Target, an acylphosphatase from Bacteroidota: MTKNIIIRVYGRVQGVGFRYYTREMAIKSGITGYVSNEADGSVYIEAEGAQEQLDVFIRLCKEGPARAIVTDFRKFEGTLMNYSSFRIK

Starting design, an 87-residue minibinder: SNYTLPPTEARMIVMDMVEDVEEAAEKYRGSPKAREEIKKLFRDFFRENGLEENPKLREQIVKGLEEELSEEGKEIMEEVLKEMGLR

Predicted complex (target, then binder):
């Protein structure tokens, strides 16, 4: 069953390669959706996939790229959008 | 500090910054603010990534940016580097 989740990542997470890291992790995990930088300094992610793939993706996003410092990680159930790829917006 | 990053991690940082510059250029297309907004992005980027204090990392990242930025983006970056005393 394909699920949609919304993730908001807080900390030192913009300008450190987080968006490109997220896309690479989505590709490796078979996840579609998108990632964007938010005006409040957070990173916003929508991710779609099977629960097991999403669990792997979530663990990878919590780690982040080397120069990121993740201080808060919030996850919510989202509405299925049927994304066909994973994009940086 | 005087270190570099693995090439794949450096590229992620480079491409993240290139995306920010391209987004600002599009957002402020035709605006007299465009150049100053992009300069602010470069200043923040260099400070946030500790590039003022790490010459090896700075050289690695700047080289990557030079390979990916437009000619105008490179010109703006050079101006910022000089203004910050990094070139």

The site centred on the target's Gly15–Val16–Gly17 loop and the following helix, which carries Arg19, Tyr20, Tyr21 and Glu24. Around these lay the strand residues Arg12 and Ile88 and a loop running from Pro65 to Arg67. The binder met this surface mainly with its first helix, joined by Glu48 and Asn49 on its second helix and Tyr3 in its N-terminal loop. All structures and binding changes described here are computed predictions, not measurements. Each trial was built on the best design so far, called the parent.

Trial 1, Y3H+N49D, was predicted to bind worse than the parent. The binder's Tyr3 and Asn49 had both hydrogen-bonded to target Arg67, and Asn49 also to the backbone of Gly15. The variant could not be placed reliably on the target. Aspartate lacks asparagine's donor NH2, a plausible cause, but the two substitutions were not tested separately.

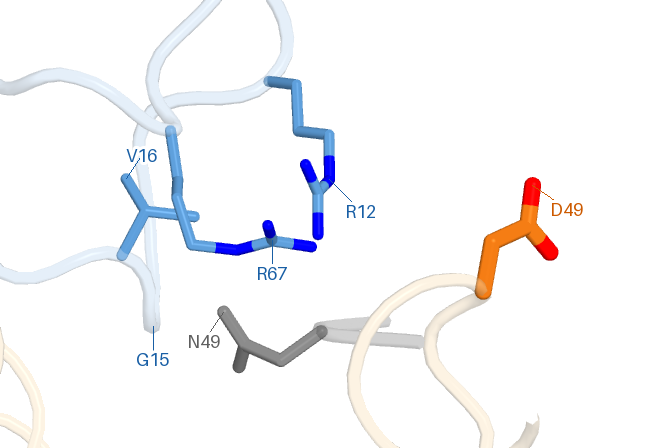
N49D laid onto the parent's pose, with the old side chain gray, the new one orange, and target Arg12, Gly15, Val16 and Arg67 blue. Throughout, dashed lines are the polar contacts of just the one model drawn; some don't hold up in repeat predictions, and the text doesn't count them.

In trial 2, Y3E+E19I roughly matched the parent in predicted binding and was not kept. Glu3 found no lasting partner to replace the hydrogen bond from Tyr3 to target Arg67. On the first helix, Ile19 retained glutamate's packing against target Ile88 but not against Arg19, while binder Met12 lost touch with Glu24. Either these contacts mattered little, or the two substitutions offset each other.

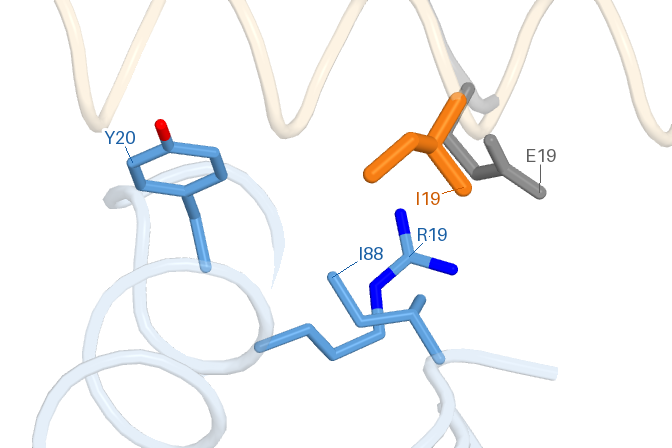
E19I beside target Arg19, Tyr20 and Ile88.

For M15G+K33E, trial 3, the predicted affinity declined. Met15, on the binder's first helix, had rested against target Tyr20, whereas Lys33, on the second, had no regular contact with the target. No dependable complex emerged. Glycine removes the packing side chain and tends to destabilise helices, which makes M15G the likelier cause, although the charge reversal could have contributed.

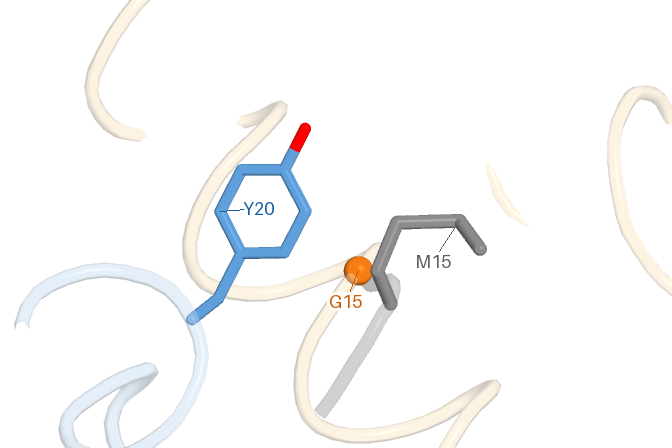
M15G next to target Tyr20.

Against the parent, M12L in trial 4 was computed to bind about equally well, so methionine stayed. Met12, on the first helix, had lain against target Tyr20, Tyr21 and Glu24. Leucine held on to the tyrosines and exchanged Glu24 for Gly17, and binder Glu9 came into contact with target Ala66. One medium-sized hydrophobic side chain apparently served as well as the other.

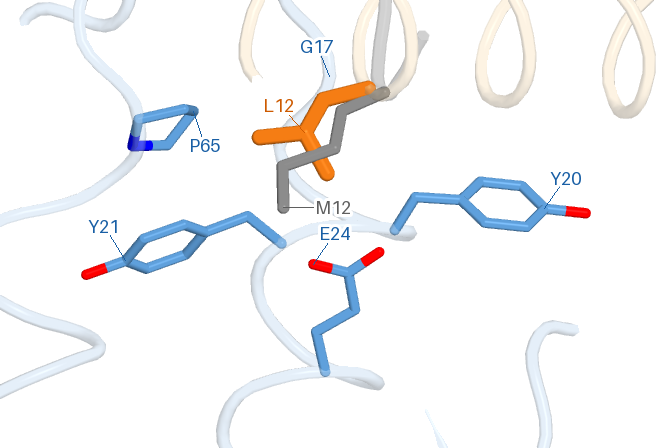
M12L among target Gly17, Tyr20, Tyr21, Glu24 and Pro65.

Trial 5, E48F, came out about level with the parent in the prediction and was set aside. Binder Glu48 had engaged target Arg12 through a salt bridge and a backbone hydrogen bond. Phenylalanine kept only the backbone bond, suggesting that the ion pair was worth little, as is common when water competes for the charges.

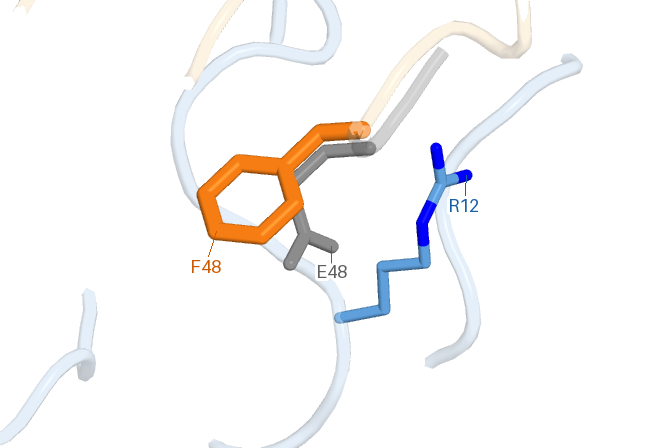
E48F beside target Arg12.

With N49E in trial 6, the modelled affinity fell. The binding geometry was too uncertain to show what became of Asn49's hydrogen bonds to target Gly15 and Arg67. An acid might look attractive so near arginines, but glutamate is longer than asparagine and its charged side chain cannot donate a hydrogen bond, so it may fit poorly against the loop backbone.

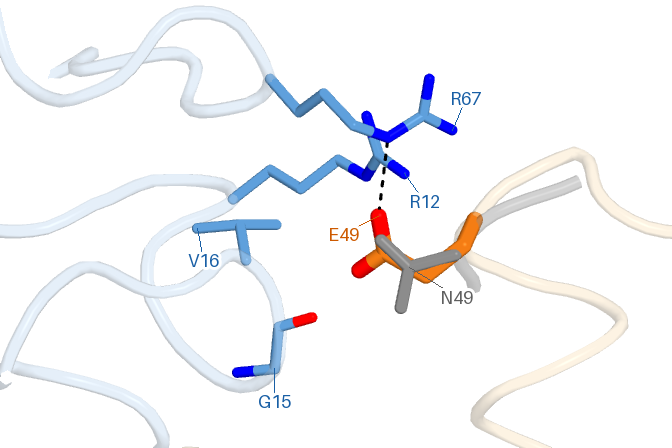
N49E with target Arg12, Gly15, Val16 and Arg67.

Trial 7, M12Y, was predicted to bind better than the parent and was carried forward. Tyr12 covered target Tyr20, Tyr21 and Glu24, as methionine had, and reached Gly17 too. Binder Glu9 settled against target Pro65 and Ala66, although the Asn49 side chain gave up its hydrogen bond to Arg67. Since leucine had made no clear difference, the benefit probably came from a broad aromatic ring filling more of this tyrosine-lined patch.

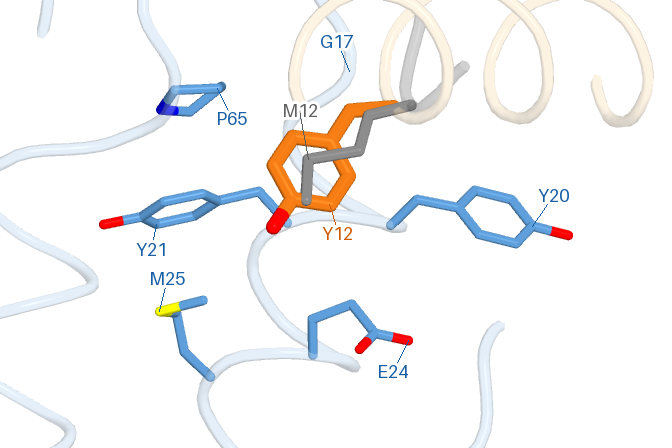
M12Y among target Gly17, Tyr20, Tyr21, Glu24, Met25 and Pro65.

In trial 8, E9R fell far short of the parent in predicted binding. Glu9, on the first helix, had packed against target Pro65 and Ala66 and hydrogen-bonded to the Ala66 backbone. The variant had no trustworthy placement. Arginine's side chain cannot stand in as an acceptor, and it would bring positive charge close to target Arg67, either of which could account for the drop.

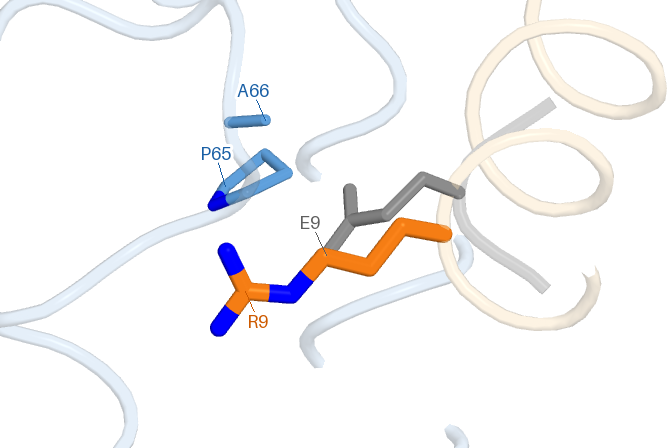
E9R beside target Pro65 and Ala66.

For I13L, trial 9, the computed affinity improved, and this variant became the parent. Ile13, on the first helix, had touched target Val16 and Arg67, while leucine touched only Val16. New hydrogen bonds appeared nearby, from binder Asp16 to the Val16 backbone and from binder Glu19 to target Tyr20. Leucine's own contacts do not explain the gain, but it suits helices better than β-branched isoleucine and may have helped its neighbours seat.

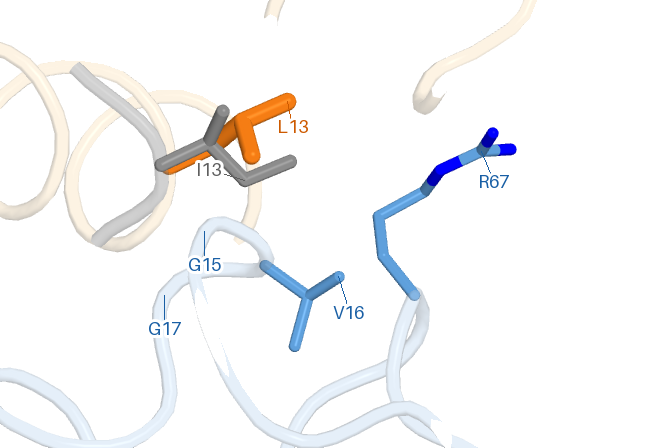
I13L with target Gly15, Val16, Gly17 and Arg67.

E19I+E48G, trial 10, was expected to bind about as well as the parent and was not adopted. Binder Ile19 stayed on target Ile88 but lost glutamate's packing against Arg19 and its hydrogen bond to Tyr20. Binder Asp16 gained packing against Arg19 and lost its bond to Val16. Gly48 preserved the backbone hydrogen bond to target Arg12, again suggesting that position 48 worked mainly through its main chain.

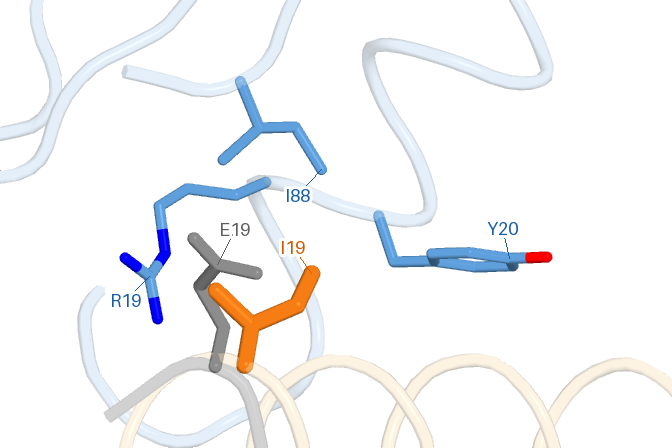
E19I near target Arg19, Tyr20 and Ile88.

Trial 11, Y12W+E23D, roughly tied with the parent in the prediction, leaving the parent unchanged. Trp12 kept tyrosine's contacts, reached target Pro65 and hydrogen-bonded to Glu24. Further along the first helix, the shorter Asp23 lost the salt bridge that Glu23 had made with target Arg19. A gain may have cancelled a loss, or both substitutions may have been nearly neutral.

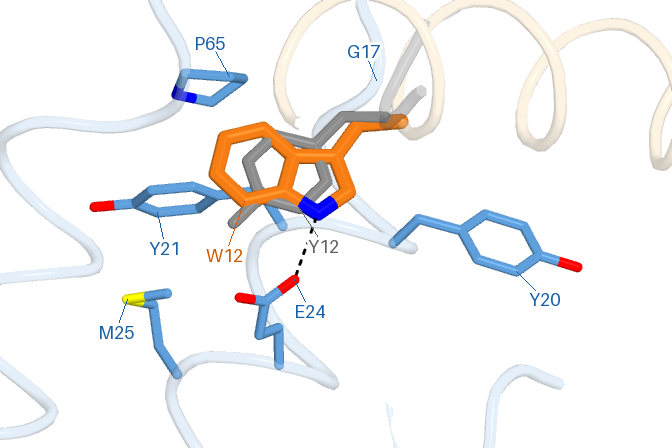
Y12W among target Gly17, Tyr20, Tyr21, Glu24, Met25 and Pro65.

With D16F in trial 12, the predicted affinity dropped sharply. Asp16, in the middle of the first helix, had nestled against target Gly17, hydrogen-bonded to the Val16 and Gly17 backbone, and held Arg19 through a salt bridge and a backbone hydrogen bond. No convincing bound arrangement was found for the variant. Backbone NH groups at the start of a helix, with an arginine alongside, make a natural anion site, and phenylalanine presumably brought too much bulk and none of the needed polarity.

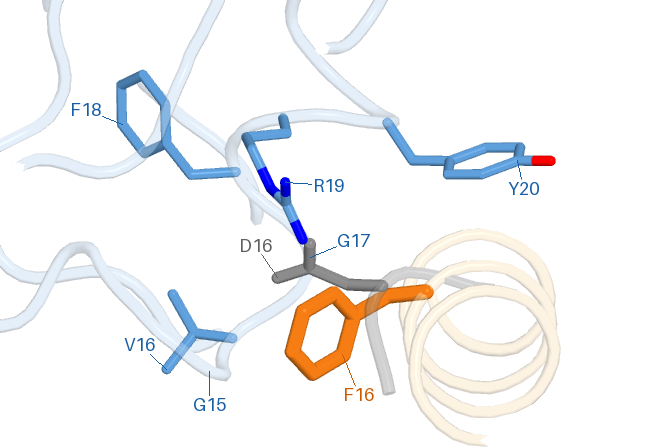
D16F against the target stretch from Gly15 to Tyr20.

Compared with the parent, N49V in trial 13 was modelled to bind worse. Val49 kept the backbone hydrogen bond to target Arg67 but lost the bond to Gly15. Binder Asp16 shifted its hydrogen bonding from the Val16 backbone to that of Phe18 and Tyr20 and packed against Arg19, while binder Glu19 let go of Arg19 and Tyr20. Taken with N49E, this suggests that asparagine's short, neutral amide helped position the binder on the loop.

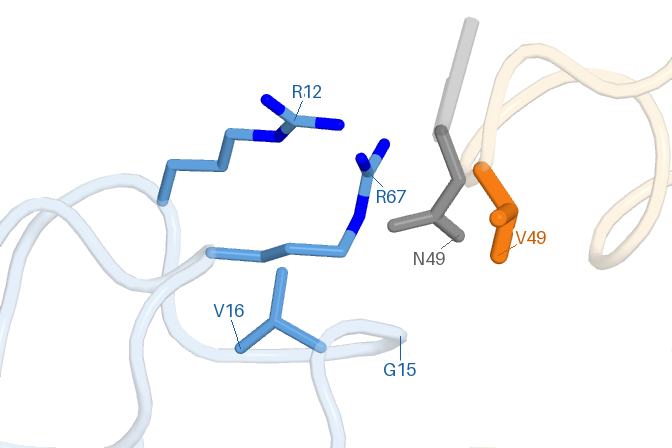
N49V with target Arg12, Gly15, Val16 and Arg67.

Trial 14, M15R, underperformed the parent in predicted binding. Arg15 lay against target Tyr20 just as methionine had, so the contacts do not explain the result. Added positive charge near target Arg19 is one possibility.

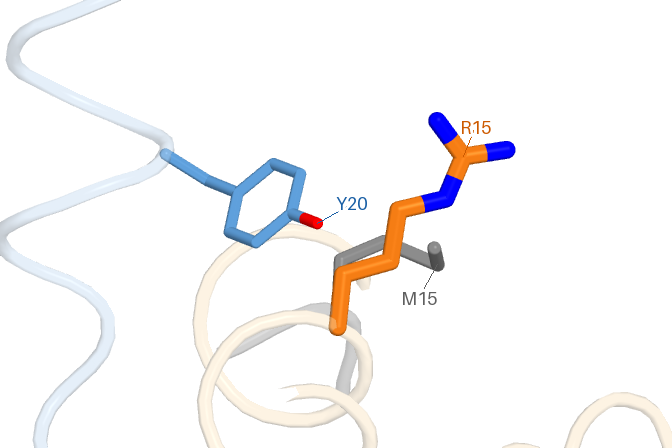
M15R next to target Tyr20.

For M15I+N49Y, trial 15, the computed affinity declined steeply. Binder Met15 had covered target Tyr20 and Asn49 had bonded to Gly15 and Arg67, but their replacements could not be located with confidence. A bulky tyrosine may have crowded the loop, and isoleucine may have lacked methionine's reach. How the loss divided between them is unknown.

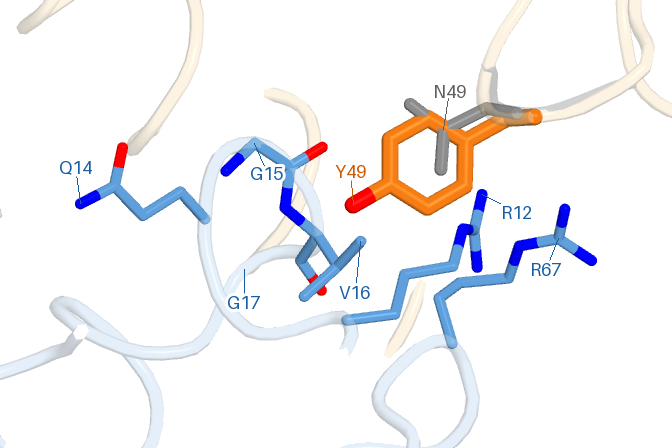
N49Y laid onto the parent's pose, with target Arg12, Gln14, Gly15, Val16, Gly17 and Arg67.

In trial 16, E19I+D20S was predicted to bind better than the parent, and both substitutions were kept. Binder Ile19 packed against target Ile88, giving up glutamate's contacts with Arg19 and Tyr20. Its helix neighbour Ser20 replaced aspartate's salt bridge to target Arg19 with a hydrogen bond, and binder Asp16 exchanged the Val16 backbone for that of Phe18. Thinning the crowd of acids around Arg19 may have eased repulsion among them. The earlier pairs containing E19I had been neutral, which points to D20S or the combination, but neither substitution was tried alone.

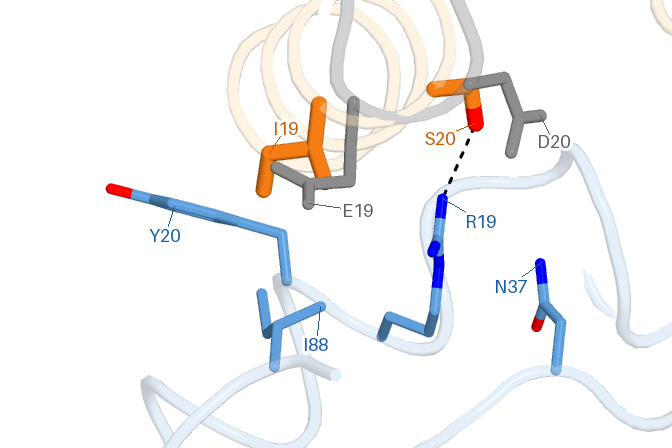
E19I+D20S with target Arg19, Tyr20, Asn37 and Ile88.

The best design overall carried M12Y+I13L+E19I+D20S. It was predicted to bind far better than the starting design, with a confidently modelled interface.

Its sequence: SNYTLPPTEARYLVMDMVISVEEAAEKYRGSPKAREEIKKLFRDFFRENGLEENPKLREQIVKGLEEELSEEGKEIMEEVLKEMGLR

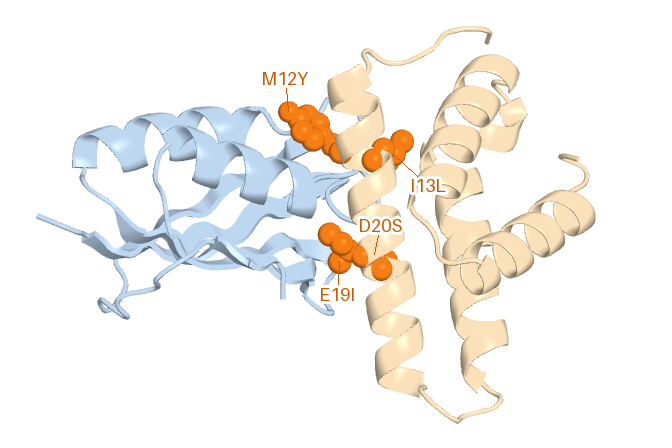
The whole final complex, with the target pale blue, the binder pale orange and the side chains that differ from the start as orange spheres.

For this target, the predictions favour a small acid at binder position 16, meeting the Gly17–Phe18 backbone and Arg19. They also favour glutamate at 9, against Pro65 and Ala66, and asparagine at 49, linking Gly15 and Arg67. Around those polar anchors, they prefer an aromatic ring at 12 for the Tyr20–Tyr21 patch, leucine at 13 against Val16, and methionine at 15 against Tyr20. Isoleucine at 19, on target Ile88, did best when paired with a small, neutral serine at 20, while position 48 tolerated very different side chains. The changes to avoid are a bulky hydrophobe at 16, arginine at 9 or 15, and an acidic or hydrophobic replacement for the amide at 49.